Side-chain substitutions in a minibinder for an AraC family regulator

The target is a bacterial transcriptional regulator of the AraC family.

Target sequence: MDACDGVYSEIKVKKVKAFKMARYVMLTPNPEDDVNFYMENWARRSGLLDFQPDAVRIGWDFPFAISEMQNRFGLRGYVAAYILPEGFETSCPGVEFADQKEADYAVITIHDPFVAASGRIPNAYKKIMEFLQANGFCEEPKKGILSCFEHVYEKEGVTCMDVYIHVDSVSRADSFTNFS

Starting minibinder, 65 residues: MIFIEETPELQELLDRLEEAIDNGEDPEEPAKKLAQYFQDRQPDIEVQVVRNSHGKPALRIILKD

Computed backbone of the complex, before any changes:
């Protein structure tokens, strides 16, 4: 696979504070575009974007193990979610509300993630997983904590994507020692 | 997180969906049957047929805790 120097940040572990979100999940041939379109419309209709014009939208793959649907119809799953700021309330329907607990994440930034034929996003996931392995980070799924998510934004005219992978910041290889 | 066993029933549902698409027919009815197949096997979710940004049928997943 290609190595693209200057495309990726250093990987850092960040503590992400708890948040509330509104989310929507679709299975389509282009699920990122479809759910982002839907959620931006919802964010306008609900008053979220009037309340906070720079509200953050995140997303993550919604996996399903039905290869025939992927092979025959190109179906993939994706989730889009807007993070809800303190004090925002709405009765606008058409989304699911959920809470995310505070958690630690390994984070890598991808510059120009959508450059055609680049493979930058899959390669970023490879890099961050190698980082987790090399540093002995352990992860177990936990209720109320997203295993991973992506945040796309612009910075100084460049499209960027931050990839967040949940890590157990207190997990260490020698913590499996029994002191009895 | 959706893990659905591939069965002969699923293959038949996918055949009907593909047939509708290939014939230029509205795939909404086959899509509804597929949504019901998932709903029957995944009580922790709700599956709905919706229209995507291009007016085509798609599946929405509603996650329950």
């Amino acid at each position: 696979m290609d190595a693209c120097d200057g495309v990726y940040s250093e990987i850092k572990v960040k503590k992400v504070k708890a948040f509330k979100m509104a989310r929507y999940v679709m299975l389509t041939p282009n699920p990122e575009d479809d759910v982002n379109f839907y959620m931006e419309n919802w964010a306008r209709r609900s008053g979220l974007l009037d309340f906070q014009p720079d509200a953050v939208r995140i997303g993550w793959d919604f996996p399903f193990a039905i290869s025939e649907m992927q092979n025959r119809f190109g179906l993939r799953g994706y989730v889009a979610a807007y993070i809800l700021p303190e004090g925002f309330e709405t009765s606008c329907p058409g989304v699911e509300f959920a809470d995310q607990k505070e958690a630690d994440y390994a984070v890598i930034t991808i510059h120009d993630p959508f450059v055609a034929a680049s493979g930058r996003i899959p390669n970023a996931y490879k890099k961050i997983m190698e980082f987790l392995q090399a540093n002995g980070f352990c992860e177990e799924p936990k209720k109320g904590i997203l295993s991973c998510f992506e945040h796309v934004y612009e910075k100084e005219g460049v499209t960027c994507m931050d990839v967040y992978i949940h890590v157990d910041s207190v997990s260490r290889a020698d913590s499996f020692t029994n002191f009895s | 997180m959706i893990f659905i066993e591939e069965t002969p029933e699923l293959q038949e549902l996918l055949d009907r969906l593909e047939e509708a698409i290939d014939n230029g027919e509205d795939p909404e009815e086959p899509a509804k049957k597929l949504a019901q197949y998932f709903q029957d096997r995944q009580p922790d979710i709700e599956v709905q047929v919706v229209r995507n940004s291009h007016g085509k049928p798609a599946l929405r997943i509603i996650l329950k805790d």

All structures and binding effects described here are model predictions, not experimental findings.

The first variant, I4P, I62L and L63F, is predicted to bind worse than the starting design. In the binder's N-terminal loop, proline keeps little of isoleucine's contact with target I66, and neighbouring I2 loses its backbone hydrogen bond to target A65, perhaps because proline constrains the chain. On the binder's second strand, L62 still meets target E96, while F63 trades contact with target R23 for a backbone bond to E96. The starting design remains the current lead.

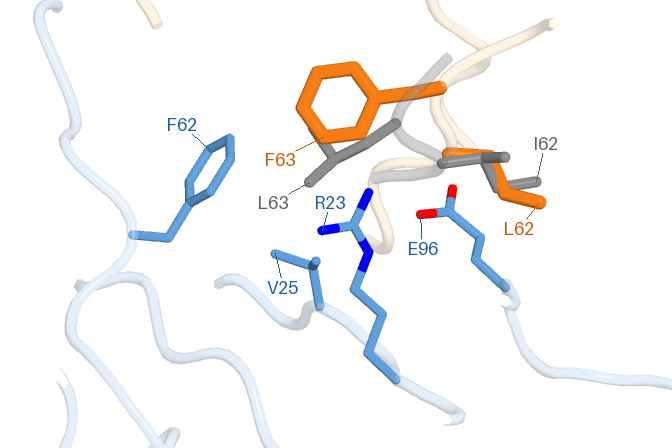
Binder L63F and I62L beside target R23, V25, F62 and E96, with old side chains gray, new ones orange and target residues blue. In every panel, a dashed line is a polar contact in that particular model; the description keeps to bonds found in a majority of the models.

With L34V, F38E and R60Y, the design comes out far behind in the prediction, and the model cannot place it reliably. Glutamate puts a charge in the binder's second helix where F38 lay against nonpolar target I66 and M69. On the second strand, tyrosine replaces an arginine that rested on target Y24, hydrogen-bonded to the G94 backbone and formed a salt bridge with E96. Either change could be costly.

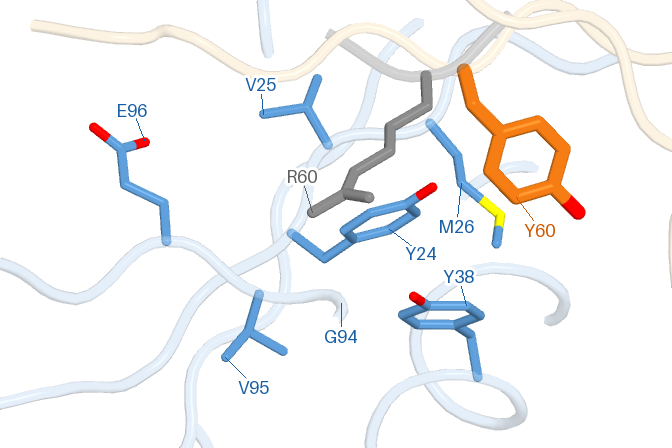
Binder R60Y near target Y24, G94 and E96.

R60M with L63Y also gives a much poorer predicted binder, of uncertain orientation. Methionine is long and flexible like arginine, but cannot pair with target E96. Tyrosine meanwhile adds bulk where L63 met target R23 and F62.

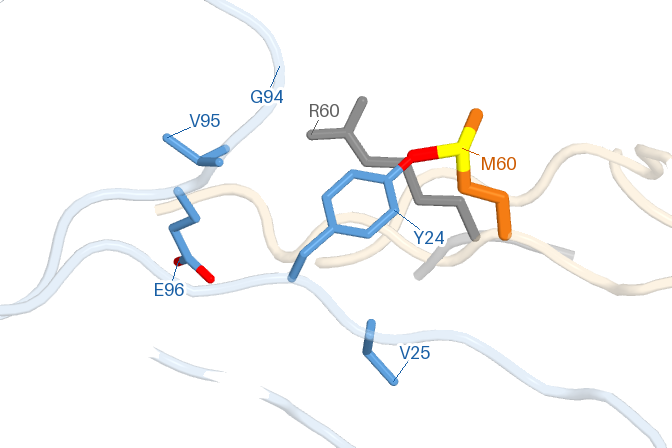
Binder R60M with target Y24, V25, G94 and E96.

The pair M1G and S53L outperforms the current lead in silico. Serine 53, in the loop between the binder's strands, touched only target F37. Leucine also reaches target D33 and D34, and its backbone hydrogen-bonds to D34. The terminal residue makes only glancing contact before and after, so leucine's wider coverage of this helix is the likelier cause. This variant becomes the current lead.

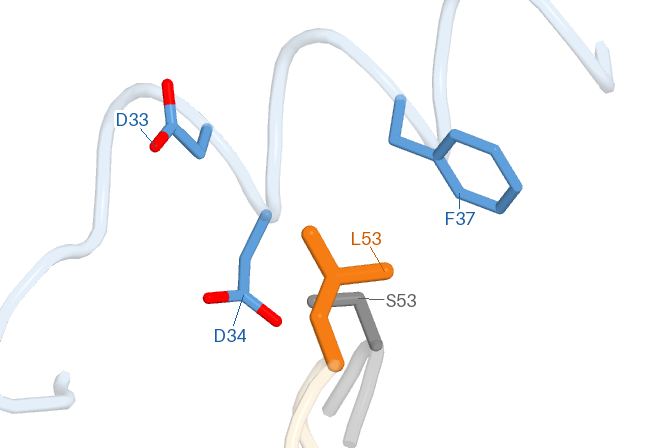
Binder S53L beside target D33, D34 and F37.

Combining L59A, R60D and I61A is predicted to bind far worse, with no dependable bound structure. Binder L59 and I61 pair through their backbones with target L27 and V25, and their side chains cover those residues and target F62. Alanines would strip away much of this hydrophobic cover, while aspartate would bring a negative charge near target E96.

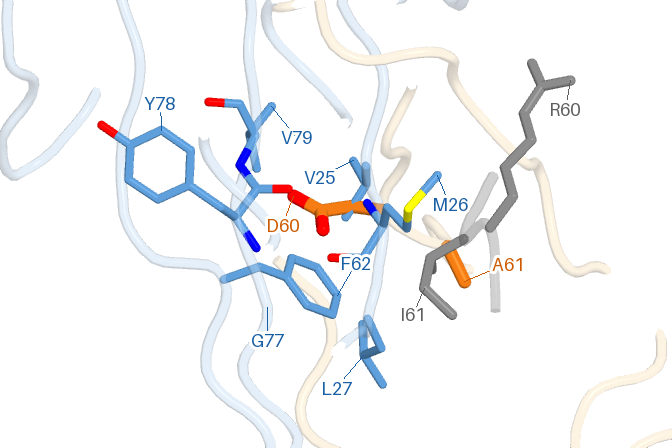
Binder R60D and I61A, laid onto the earlier design's pose, near target V25, M26, L27 and F62.

A variant carrying I2F, R60H and I61F underperforms by a wide margin in silico. Both phenylalanines retain the nonpolar contacts of the isoleucines, but position 2 loses its backbone bond to target A65, and position 61 its backbone pairing with target V25. Histidine hydrogen-bonds to target V25 and E96 but forms neither the salt bridge nor the bond to G94. The rigid rings may interfere with close backbone pairing.

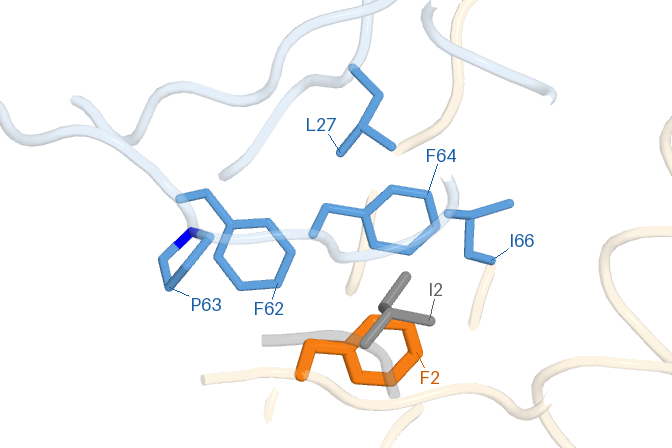
Binder I2F among target F62, P63, F64 and I66.

A58V together with R60M falls far behind in the prediction, and its placement is unreliable. Valine enlarges a second-strand residue lying against target M26. Since R60M has now fared badly with different partners, loss of the arginine is the stronger suspect.

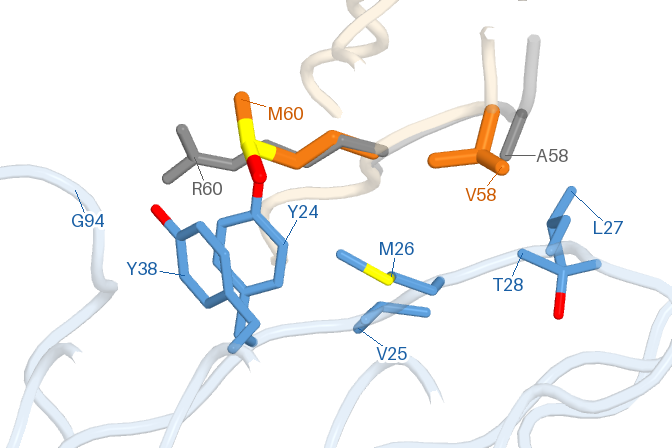
Binder R60M and A58V near target Y24, M26, T28 and G94.

The substitutions L17I, L59V and I62K yield a poorer predicted binder. Each keeps its partner: position 17, in the binder's first helix, touches target F73, position 59 pairs with target L27, and position 62 meets target E96, where lysine gains no salt bridge. Valine may fill its space less well, but the contacts offer no clear explanation.

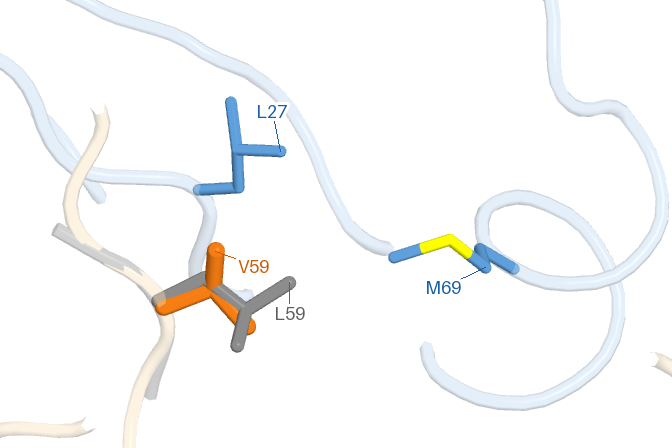
Binder L59V with target L27 and M69.

Next, L10I, L59Q and I61Y are together predicted to bind worse. Isoleucine improves the first helix's contact with target I66, and tyrosine preserves the interactions of binder I61. Glutamine keeps the backbone pairing with target L27 but loses the side-chain contact, suggesting that a polar amide suits this hydrophobic spot poorly.

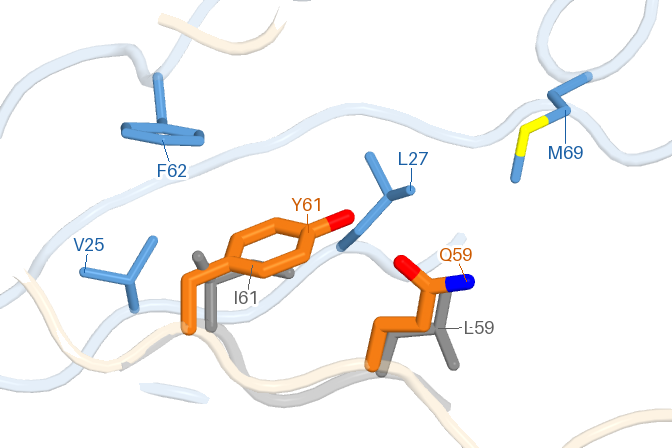
Binder I61Y and L59Q beside target V25, L27, F62 and M69.

L53H, A58S and D65K leave predicted binding about level. Histidine covers the same target residues as leucine and adds a hydrogen bond to D34, serine adds one to target T28, and the C-terminal lysine finds no lasting partner. New hydrogen bonds may gain little when the same groups could otherwise bond to water. The current lead is retained.

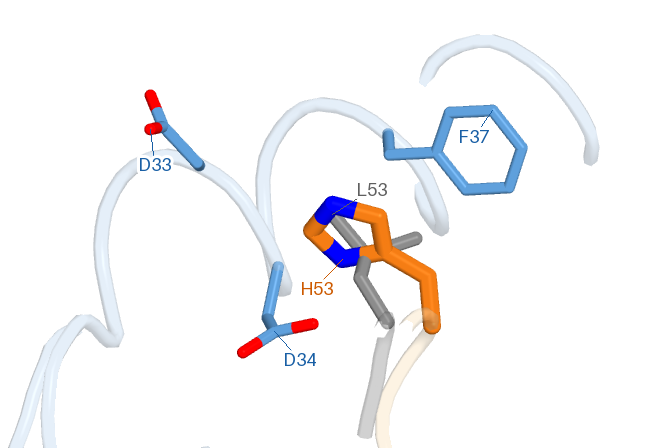
Binder L53H against target D33, D34 and F37.

The variant with E6D, Q11F and V50A comes out behind in the prediction. Binder E6, in the N-terminal loop, lay along target I66 and E68 and hydrogen-bonded to the S67 backbone. Aspartate has the same charge but only grazes this region, so reach probably matters. Phenylalanine meets target E68 as glutamine did, and position 50 on the first strand stays peripheral.

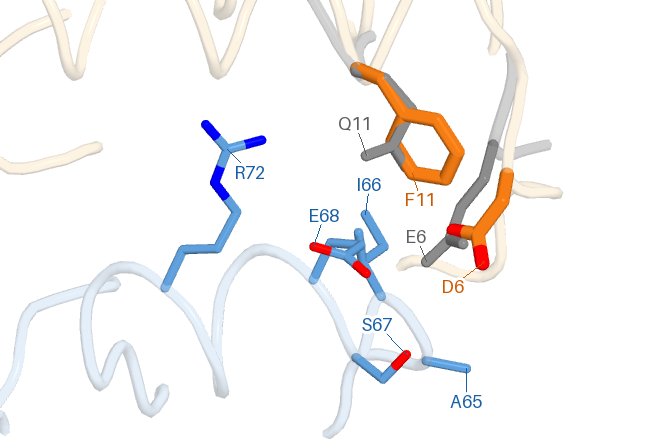
Binder E6D and Q11F near target I66, S67, E68 and R72.

L10K, F38Y and R60K make a far poorer predicted binder, which the model cannot position with confidence. The first two introduce polar groups near target I66. Lysine at 60 keeps the positive charge but lacks arginine's broad guanidinium group, which may be needed to engage target G94 and E96 together.

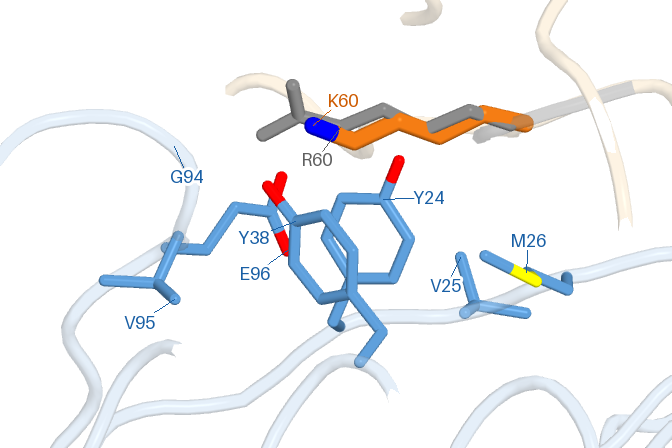
Binder R60K near target Y24, G94 and E96.

With L34Q and L53F, the design underperforms in silico. Position 34, in the second helix, only brushes target M69 either way, though glutamine could disturb the binder's own packing. Phenylalanine retains target F37 but loses D33 and D34, suggesting that it fits this helical surface less well than leucine or histidine.

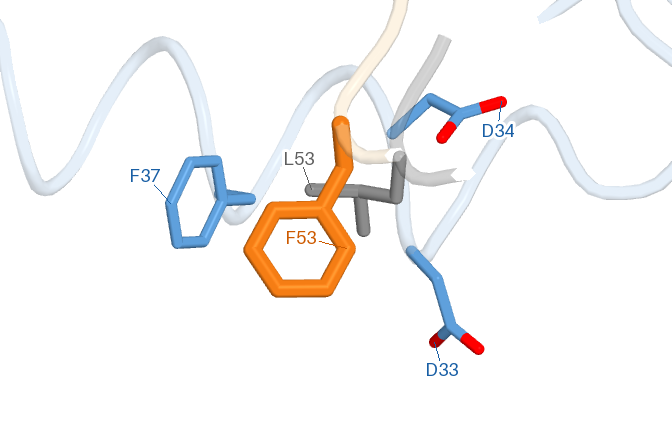
Binder L53F beside target D33, D34 and F37.

Predicted binding is essentially unchanged by I2L, L59I and L63V, and they are not carried forward. Leucine at 2 keeps its backbone bonds while exchanging target F62 for I66. Isoleucine at 59 still covers target L27, and valine at 63 still meets target F62. These positions appear to tolerate modest aliphatic exchanges.

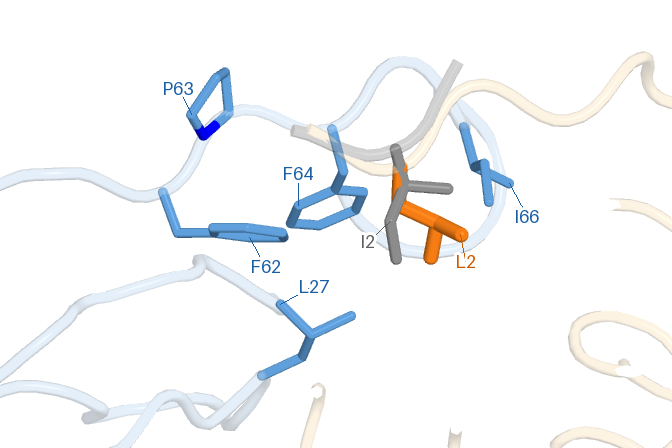
Binder I2L among target F62, P63, F64 and I66.

L17F, L34M and A58R finish roughly even with the current lead in the prediction. Phenylalanine keeps the contact with target F73, while methionine has no steady target partner. Arginine extends across target M26, T28 and P29 to form a salt bridge with D34, but binder L53 loses its hold on that same aspartate. The gain and loss may cancel, and the current lead stands.

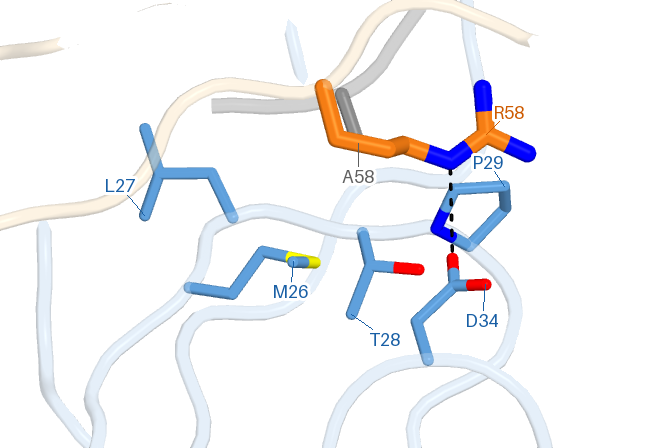
Binder A58R with target M26, T28, P29 and D34.

The combination F38L, N52S and L59F is predicted to bind better. Phenylalanine at 59 preserves the pairing and side-chain contact with target L27 and also reaches target L75. Leucine at 38 keeps target M69 but gives up I66, and serine at 52, on the first strand, drops a hydrogen bond to target T28, which binder A58 now contacts. Fuller hydrophobic packing at 59 is a plausible cause, though it is not isolated. All three substitutions enter the current lead.

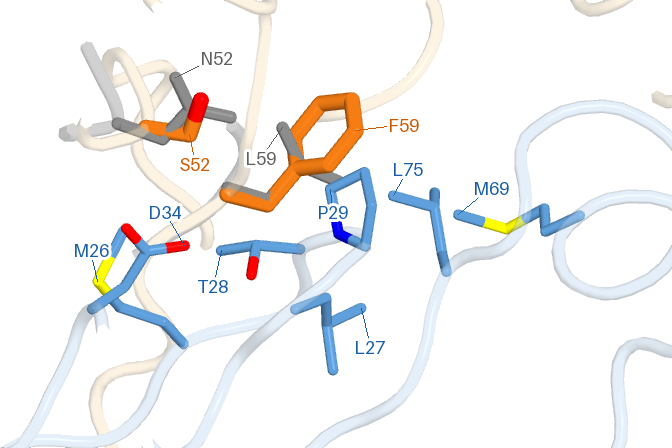
Binder L59F and N52S near target L27, T28, D34 and L75.

F3A, L53F and L63F come out behind in the prediction. Alanine gives up most of the N-terminal loop's side-chain contact at position 3 with target A65. Phenylalanine at 53 keeps the backbone bond to target D34, but its ring again rests only on F37. Phenylalanine at 63 adds contact with target R23, evidently without making up the difference.

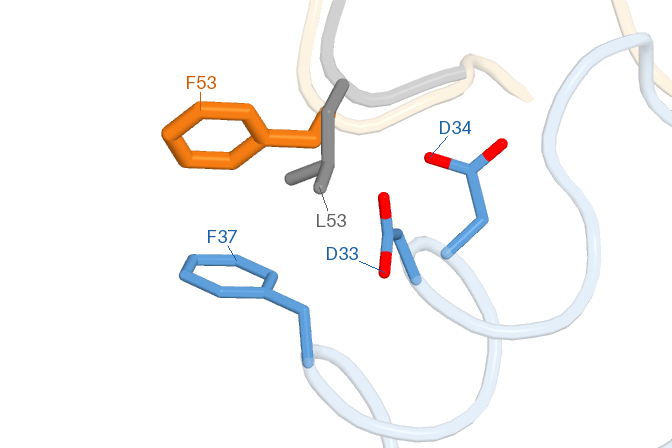
Binder L53F with target D33, D34 and F37.

G1K, L14G and F59V produce a much poorer predicted binder. In the first helix, L14 nestled among target E68, M69 and F73, with a backbone bond to R72. Glycine loses nearly all of this and tends to destabilize helices, and binder L17 also comes away from F73. Valine at 59 no longer reaches target L75, while the terminal lysine stays marginal. Weakening both hydrophobic patches probably explains the large drop.

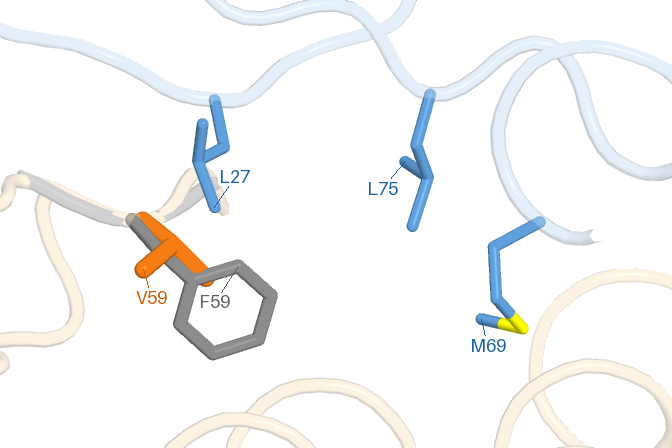
Binder F59V near target L27, M69 and L75.

The best design overall carries M1G, F38L, N52S, S53L and L59F. It is predicted to bind far better than the starting design, and its interface is modelled with confidence.

Final sequence: GIFIEETPELQELLDRLEEAIDNGEDPEEPAKKLAQYLQDRQPDIEVQVVRSLHGKPAFRIILKD

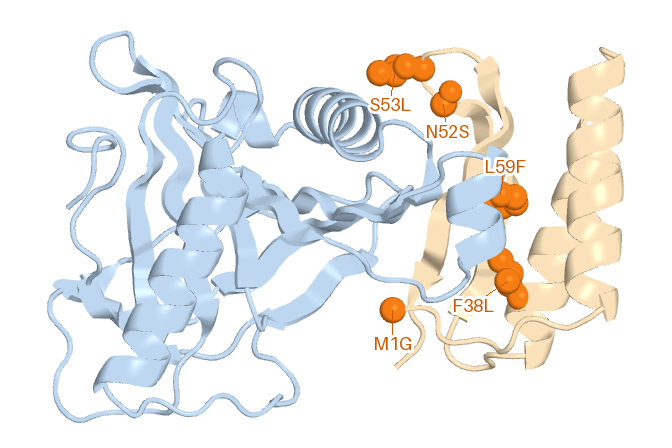
The final complex, with the target pale blue, the binder pale orange and side chains that differ from the start as orange spheres.

For this target, the predictions favor a binder strand that pairs with target V25 and L27 and covers them with sizeable hydrophobic side chains: phenylalanine at binder position 59, reaching target L75, and isoleucine at 61. Between these they favor arginine at 60, engaging target Y24, G94 and E96. Every variant replacing it fares far worse, even with lysine, although each also carries other substitutions.

Around this strand, the predictions favor leucine or histidine at binder position 53 against target D33, D34 and F37. They favor nonpolar residues at binder 14, 17, 21 and 38 over target M69 and F73, with binder D15 and E18 forming salt bridges to target R72. In the N-terminal loop, they favor an aliphatic residue at 2, phenylalanine at 3 and the reach of glutamate at 6, along target F62 to E68.

The substitutions to avoid, as inferred from these combined changes, are small or polar residues at binder 59, glycine at 14, proline at 4, phenylalanine at 53, polar groups at 38 and aromatic rings at 61 or 63. Extra hydrogen bonds and salt bridges around target T28 and D34 bring no evident predicted gain, whereas both improvements coincide with a larger hydrophobic side chain reaching more of the target.